Mutational analysis of a minibinder for Rhodobacterales succinate dehydrogenase

The target is succinate dehydrogenase from Rhodobacterales, modelled with this sequence: MRGAVLLSGALVLAACSPQTVADSVARRTARTVVLPVVEQYMPGPAAQGVTTCIIDNATAQELNALARDVGVRAGTTTVQNVMTVATRPETIRCLQTSGLPLLPAV

The starting minibinder has this sequence: QWLYYYYYYQFRKAIQEIKSYREQLSKNLKKRLEEIKREGGGEEQRRRDRKELRRWLDLLRDLAEALAELAAAAAAAA

Structure prediction before any mutation:
Amino acid sequence: MRGAVLLSGALVLAACSPQTVADSVARRTARTVVLPVVEQYMPGPAAQGVTTCIIDNATAQELNALARDVGVRAGTTTVQNVMTVATRPETIRCLQTSGLPLLPAV
Amino acid sequence: QWLYYYYYYQFRKAIQEIKSYREQLSKNLKKRLEEIKREGGGEEQRRRDRKELRRWLDLLRDLAEALAELAAAAAAAA
Repeated sequence: MRGAVLLSGALVLAACSPQTVADSVARRTARTVVLPVVEQYMPGPAAQGVTTCIIDNATAQELNALARDVGVRAGTTTVQNVMTVATRPETIRCLQTSGLPLLPAV
Repeated sequence: QWLYYYYYYQFRKAIQEIKSYREQLSKNLKKRLEEIKREGGGEEQRRRDRKELRRWLDLLRDLAEALAELAAAAAAAA
């Protein structure tokens, strides 16, 4: 029985991995790319939620591709990547469960 | 020991990825500032430009914080 001896600080360091930090950063970075695209179709509060659904349902490869476009105005490739994720069944389910609008490109 | 090298490699990989985003954002921010300076614009356009720049500056801060977090975690593990 060792539950009472665990130190919160040591467990946090042992449980936190550099990949978790990198994944969080990639999501935040990709969000700055995706949000302006979504804002073209809907007001800010809805755009935030739709962007979250898109980010949550993108593959690691898709997130990294979006994050590499950071600071660039969305071109054709970036919009296509966003629409690919946005039309995915998992993303649509996220939007419907959250009461959020679908993107009109379909 | 191989566990130390594997863990060290994962930290290096994460740090390099974040530095890459920071470099890309910094480069594109410089380009955007030059565009804003050259084009000018009315009051509404300047407000939209400031909002966009604020968003990017906030992200730069987040990237710097993530790098500091990884550096602190690496030092604690050593």

All structures and outcomes described here are computational predictions, and none has been tested experimentally.

The first variant combines A14I, N28R, E69A and L70I, and is predicted to impair binding severely. In the parent, the best design so far, binder residues A14 and L70 both rest against target P18, binder N28 hydrogen-bonds to the backbone of target V70, and binder E69 has no consistent partner. The variant cannot be placed reliably on the target, and the loss cannot be assigned to any one mutation.

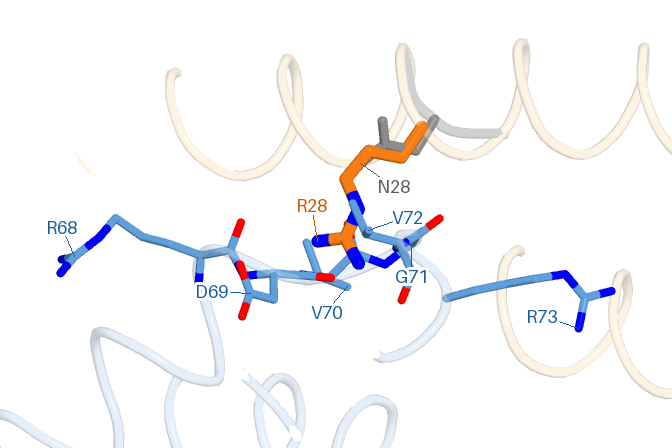
N28R, with the variant overlaid on the parent's pose near target residues R68 to R73; the old side chain is gray, the new one orange and the target's residues blue. Dashes in these pictures mark polar contacts in a single prediction; the description keeps to bonds found in a majority of the models.

F11Y, in the binder's first helix, is predicted to leave binding essentially unchanged. Tyrosine lies against target P18 just as phenylalanine does, which suggests that the ring provides the contact and the hydroxyl adds little. The mutation is not kept.

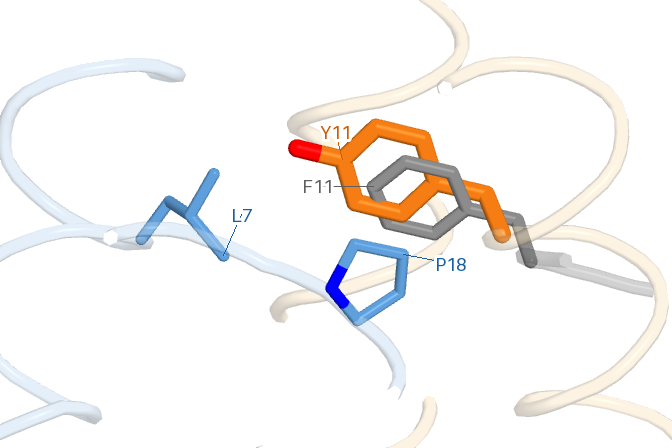
F11Y beside target L7 and P18.

For L59F, in the second helix, the prediction is a large impairment of binding. The parent's leucine sits against T29 and T32 on a target helix, whereas the variant has no dependable bound arrangement. A rigid aromatic ring may be too bulky for this space.

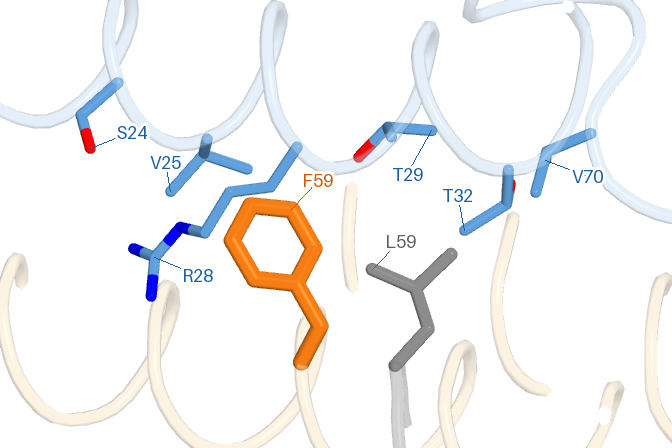
L59F overlaid on the parent's pose, near target V25, R28, T29 and T32.

L59I is also predicted to impair binding greatly, and its position on the target is uncertain. Isoleucine matches leucine in size and is similarly hydrophobic, but it branches closer to the backbone. The surface at target T29 and T32 therefore seems to select for shape as well as size.

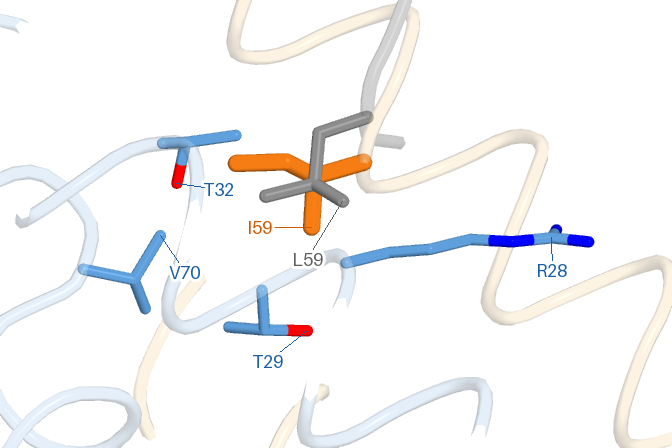
L59I with target R28, T29, T32 and V70.

Together, Q10S, I18W, L25V and L63W are predicted to impair binding sharply. In the parent, binder Q10 hydrogen-bonds to target Q19, binder I18 and L25 cover target V25 and V70 respectively, and binder L63 grazes target V25 and T29. Shortening some side chains while introducing tryptophans could leave both gaps and clashes, but no reliable complex emerges to show this.

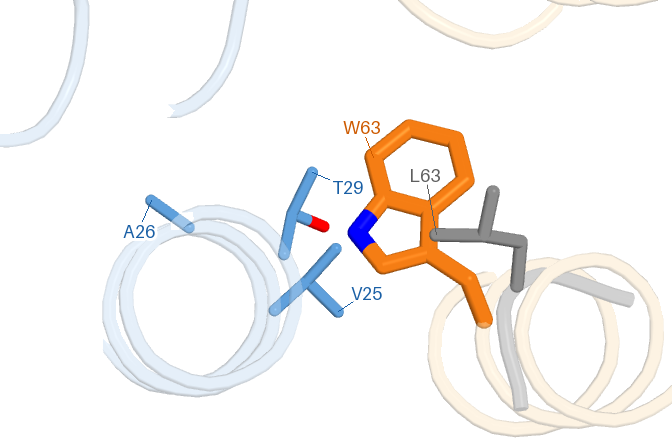
L63W overlaid on the parent's pose, near target V25, A26 and T29.

The combination of F11Y, L25F and L59F is predicted to impair binding heavily, again without a settled placement. L59F is damaging enough by itself to account for this, so little can be learned about phenylalanine in place of binder L25, next to target V70.

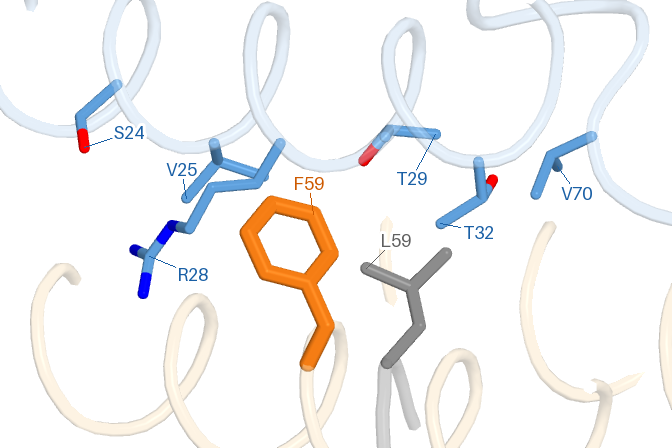
L59F in the combined variant, overlaid on the parent's pose near target V25, R28, T29 and T32.

L57K makes no appreciable difference to predicted binding. Neither residue engages the target consistently, which probably explains why a charge is tolerated at this position in the second helix. The parent is retained.

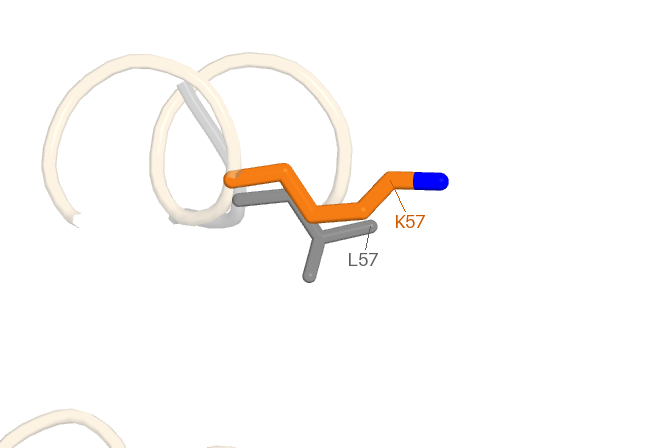
L57K, with no target residue close enough to be drawn.

With R48W, predicted binding stays about the same. The arginine has no regular partner, while the tryptophan reaches target P36 and E39. The added contact brings no evident gain, and the mutation is set aside.

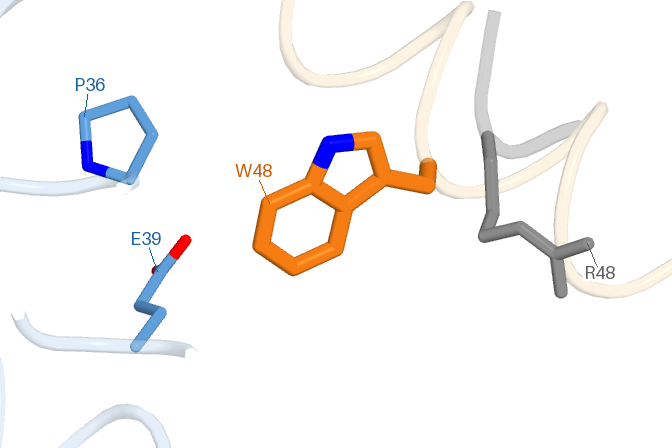
R48W beside target P36 and E39.

N28T, R55H and L59N in combination are predicted to impair binding markedly, and the variant finds no convincing position. Threonine may be too short to reach the target V70 backbone, histidine is unlikely to preserve the salt bridge from binder R55 to target E39, and asparagine puts a polar group where leucine meets target T29 and T32. Any of these could contribute.

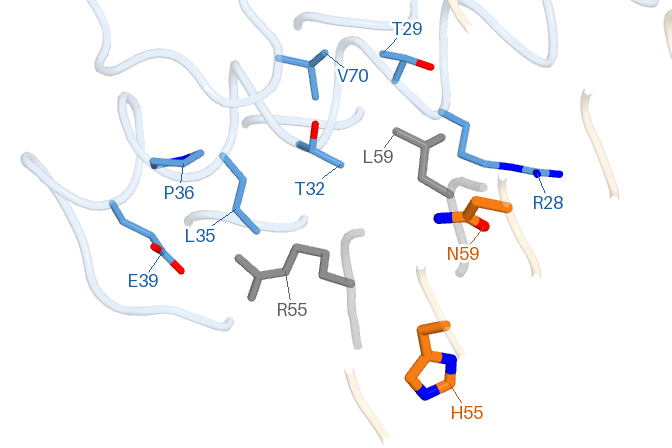
L59N and R55H with target T29, T32, L35, P36 and E39.

A variant carrying F11Y, R22A, Q24I and A66T is predicted to improve binding and becomes the parent. Binder I24 keeps the glutamine's contact with target V70 and extends to target R68. Where the alanine only brushes target V21 and V25, binder T66 rests on V25 and hydrogen-bonds to target R28, using its mixed nonpolar and polar character. Binder Y11 stays on target P18, and position 22 remains without a partner. The new contacts are plausible sources of the gain, although neither Q24I nor A66T is tested alone.

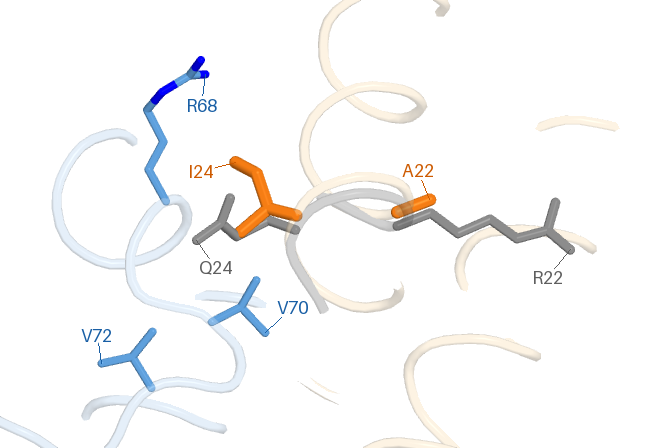
Q24I and R22A with target R68, V70 and V72.

E52L, in the second helix, is predicted to improve binding further and is carried forward. The glutamate only skims target R73, whereas the leucine settles against target P36. Covering the nonpolar proline ring appears to be worth more than a marginal approach to an opposite charge. A hydrogen bond from binder Q10 to target Q19, seen in the starting design, also returns.

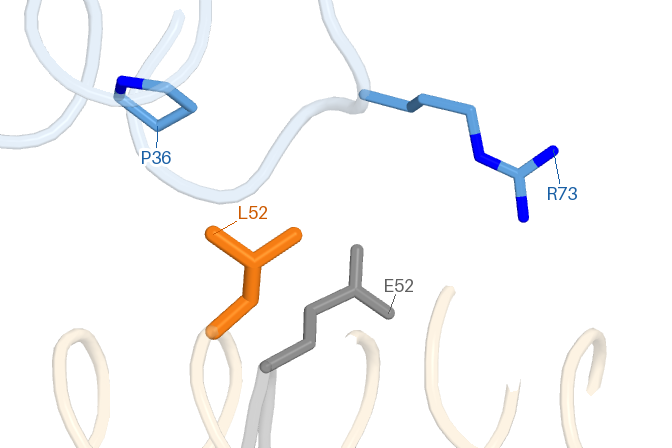
E52L with target P36 and R73.

The mutation W56E is predicted to improve binding, and it too joins the parent. The tryptophan lies against target G71, while the glutamate makes only glancing contact with G71 and target T32. Elsewhere, binder R32 gains a hydrogen bond to the target G71 backbone and binder S20 gains one to target R68, although the Q10 bond is lost. Removing the large ring may let the target loop around G71 settle against the binder's first helix.

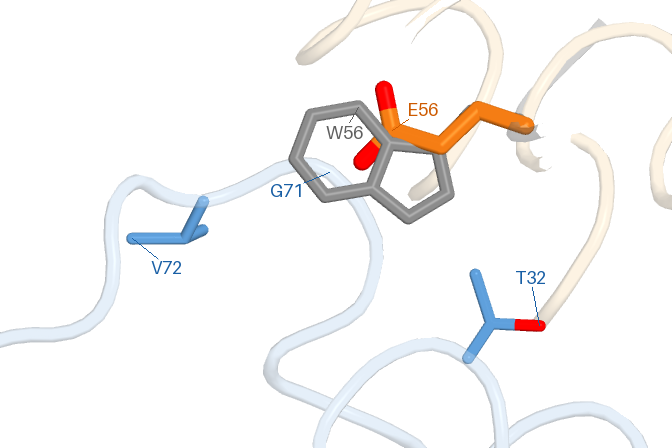
W56E with target T32, G71 and V72.

Introducing E17Q, S20G, A22R and E69R is predicted to impair binding drastically, leaving no trustworthy model of the complex. Glycine cannot make the serine's hydrogen bond to target R68 and may weaken the helix. Binder positions 22 and 69 have no regular partners in the parent, but these mutations make the binder more positive, which could be unfavorable near an arginine-rich site.

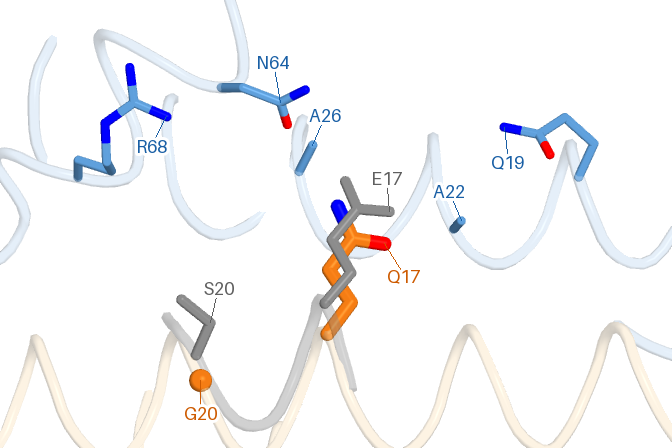
E17Q and S20G with target Q19, A22, A26, N64 and R68.

On its own, E17Q has little effect on predicted binding and is not adopted. The glutamate lightly touches target Q19, A22 and N64, and the glutamine is similarly peripheral at target A22 and A26. The preceding loss therefore probably involves the accompanying mutations.

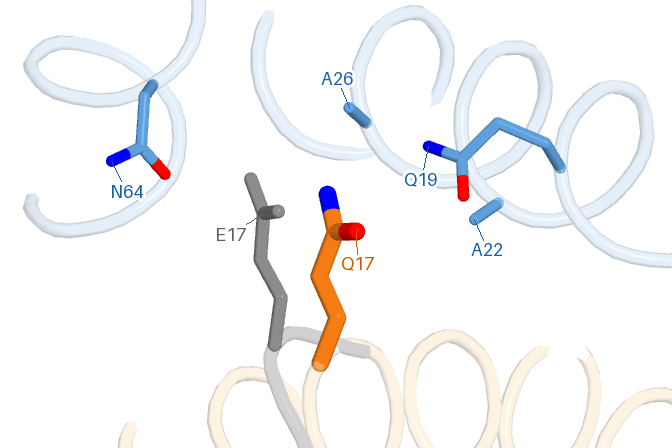
E17Q with target Q19, A22, A26 and N64.

N28L is predicted to impair binding substantially. The parent's asparagine hydrogen-bonds to the target V70 backbone and lies along target G71 and V72, but leucine cannot form that bond and retains only contact with V70. The hydrogen bonds from binder S20 and R32 disappear too, as does the contact between binder L25 and target V70. The asparagine thus seems to hold the loop in place for its neighbors.

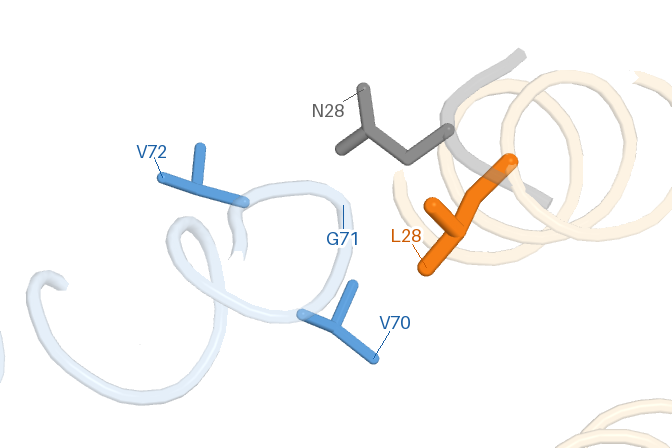
N28L with target V70, G71 and V72.

With N28R alone, binding is predicted to be greatly impaired, and the binder's placement becomes uncertain. Arginine can donate hydrogen bonds, but it is much longer than asparagine and would bring positive charge toward target R68 and R73. The loop apparently requires a compact amide, and this mutation may also explain the first variant's outcome.

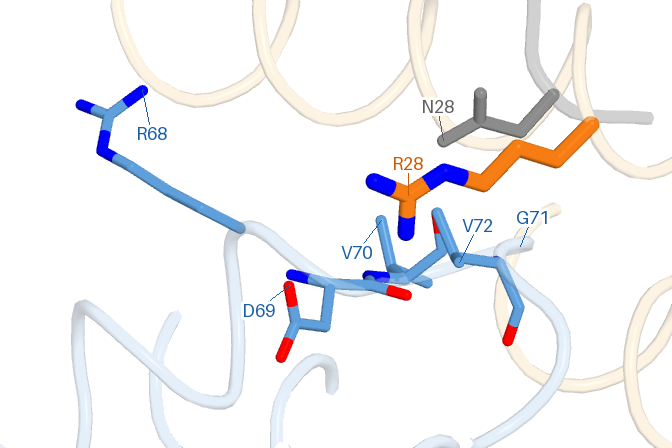
N28R overlaid on the parent's pose, near target residues R68 to V72.

L25I is predicted to impair binding by a wide margin. Isoleucine still meets target V70, but binder I24 loses its contact with that residue, and binder S20 loses its bond to target R68. New contacts from binder L59 to target R28 and binder L63 to target V25 do not compensate. The altered branching may shift how the helices sit, in keeping with the poor outcomes of the variants containing L25V or L25F.

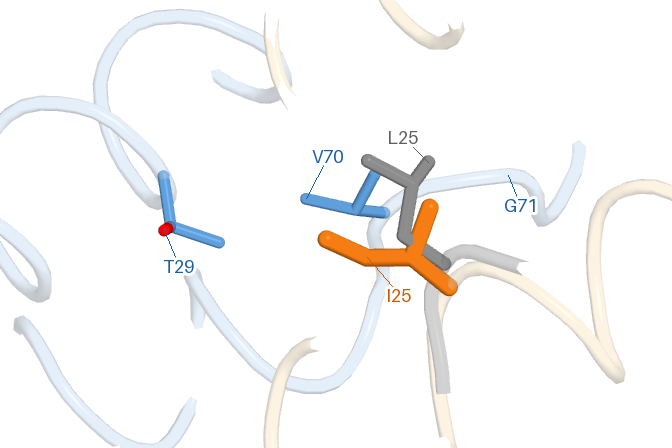
L25I with target T29, V70 and G71.

Y4R, Y8I and R48W together are predicted to improve binding, and all three are kept. Binder W48 again reaches target P36 and E39, which the arginine does not, and the bond from binder Q10 to target Q19 reappears. Positions 4 and 8 have no consistent target contact before or after. Because R48W is neutral in the earlier parent, the gain could reflect its new surroundings, including binder L52, or indirect effects of replacing the tyrosines; the contacts do not distinguish these possibilities.

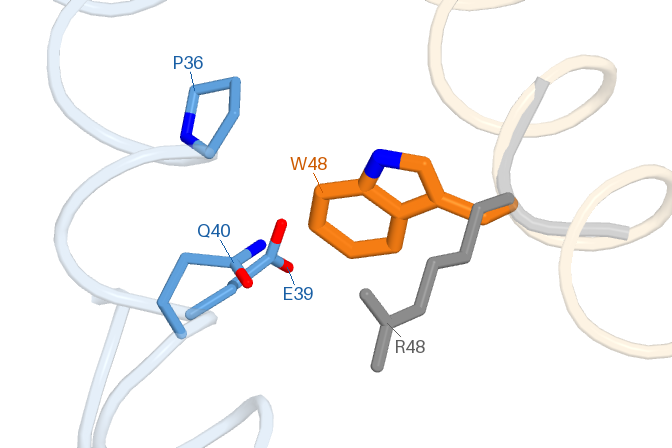
R48W with target P36, E39 and Q40.

D62E leaves predicted binding roughly where it is and is not retained. Both acids form a salt bridge with target R28, and the variant adds a contact between binder L59 and that arginine. The pairing appears to tolerate either side-chain length.

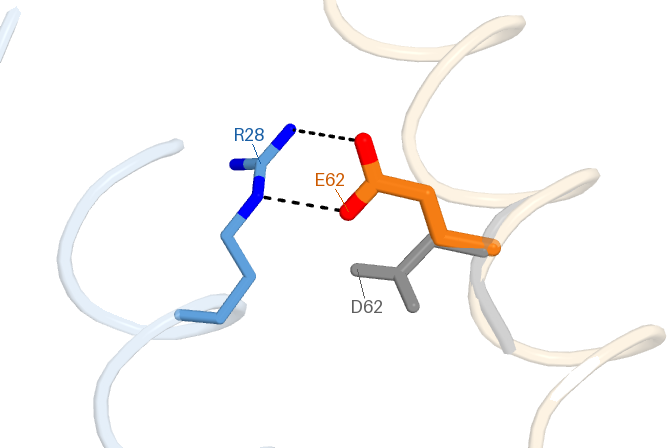
D62E with target R28.

The best design overall carries Y4R, Y8I, F11Y, R22A, Q24I, R48W, E52L, W56E and A66T. It has a confidently modelled interface and is predicted to bind far better than the starting design.

Its sequence is: QWLRYYYIYQYRKAIQEIKSYAEILSKNLKKRLEEIKREGGGEEQRRWDRKLLRRELDLLRDLAETLAELAAAAAAAA

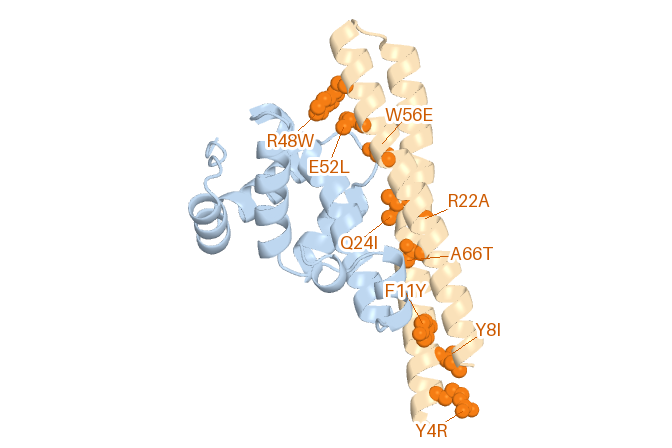
The final complex, with the target in pale blue, the binder in pale orange and the side chains that differ from the start as orange spheres.

For this target, the predictions favor a closely fitted nonpolar surface supported by specific polar contacts. The clearest preferences in the binder are leucine at 59 against target T29 and T32, leucine at 25 against target V70, and asparagine at 28 to bond with the V70 backbone. Leucine at binder position 52 is favored for covering target P36, and glutamate is preferred to tryptophan at 56. Binder I24, W48 and T66 extend the interface, though their individual benefits remain unproven.

The modelled interface also relies on binder Y11, A14 and L70 around target P18, and on binder I18 and Y21 at target V25, with Y21 hydrogen-bonding to target N64. Charges are complementary around it: binder D62 pairs with target R28, binder K51 and R55 with target E39, and binder E35, E39 and D49 with target R73. Either tested ring serves at binder position 11, and either acid at 62. The predictions argue against isoleucine at binder positions 25 and 59, phenylalanine at 59, and leucine or arginine at 28.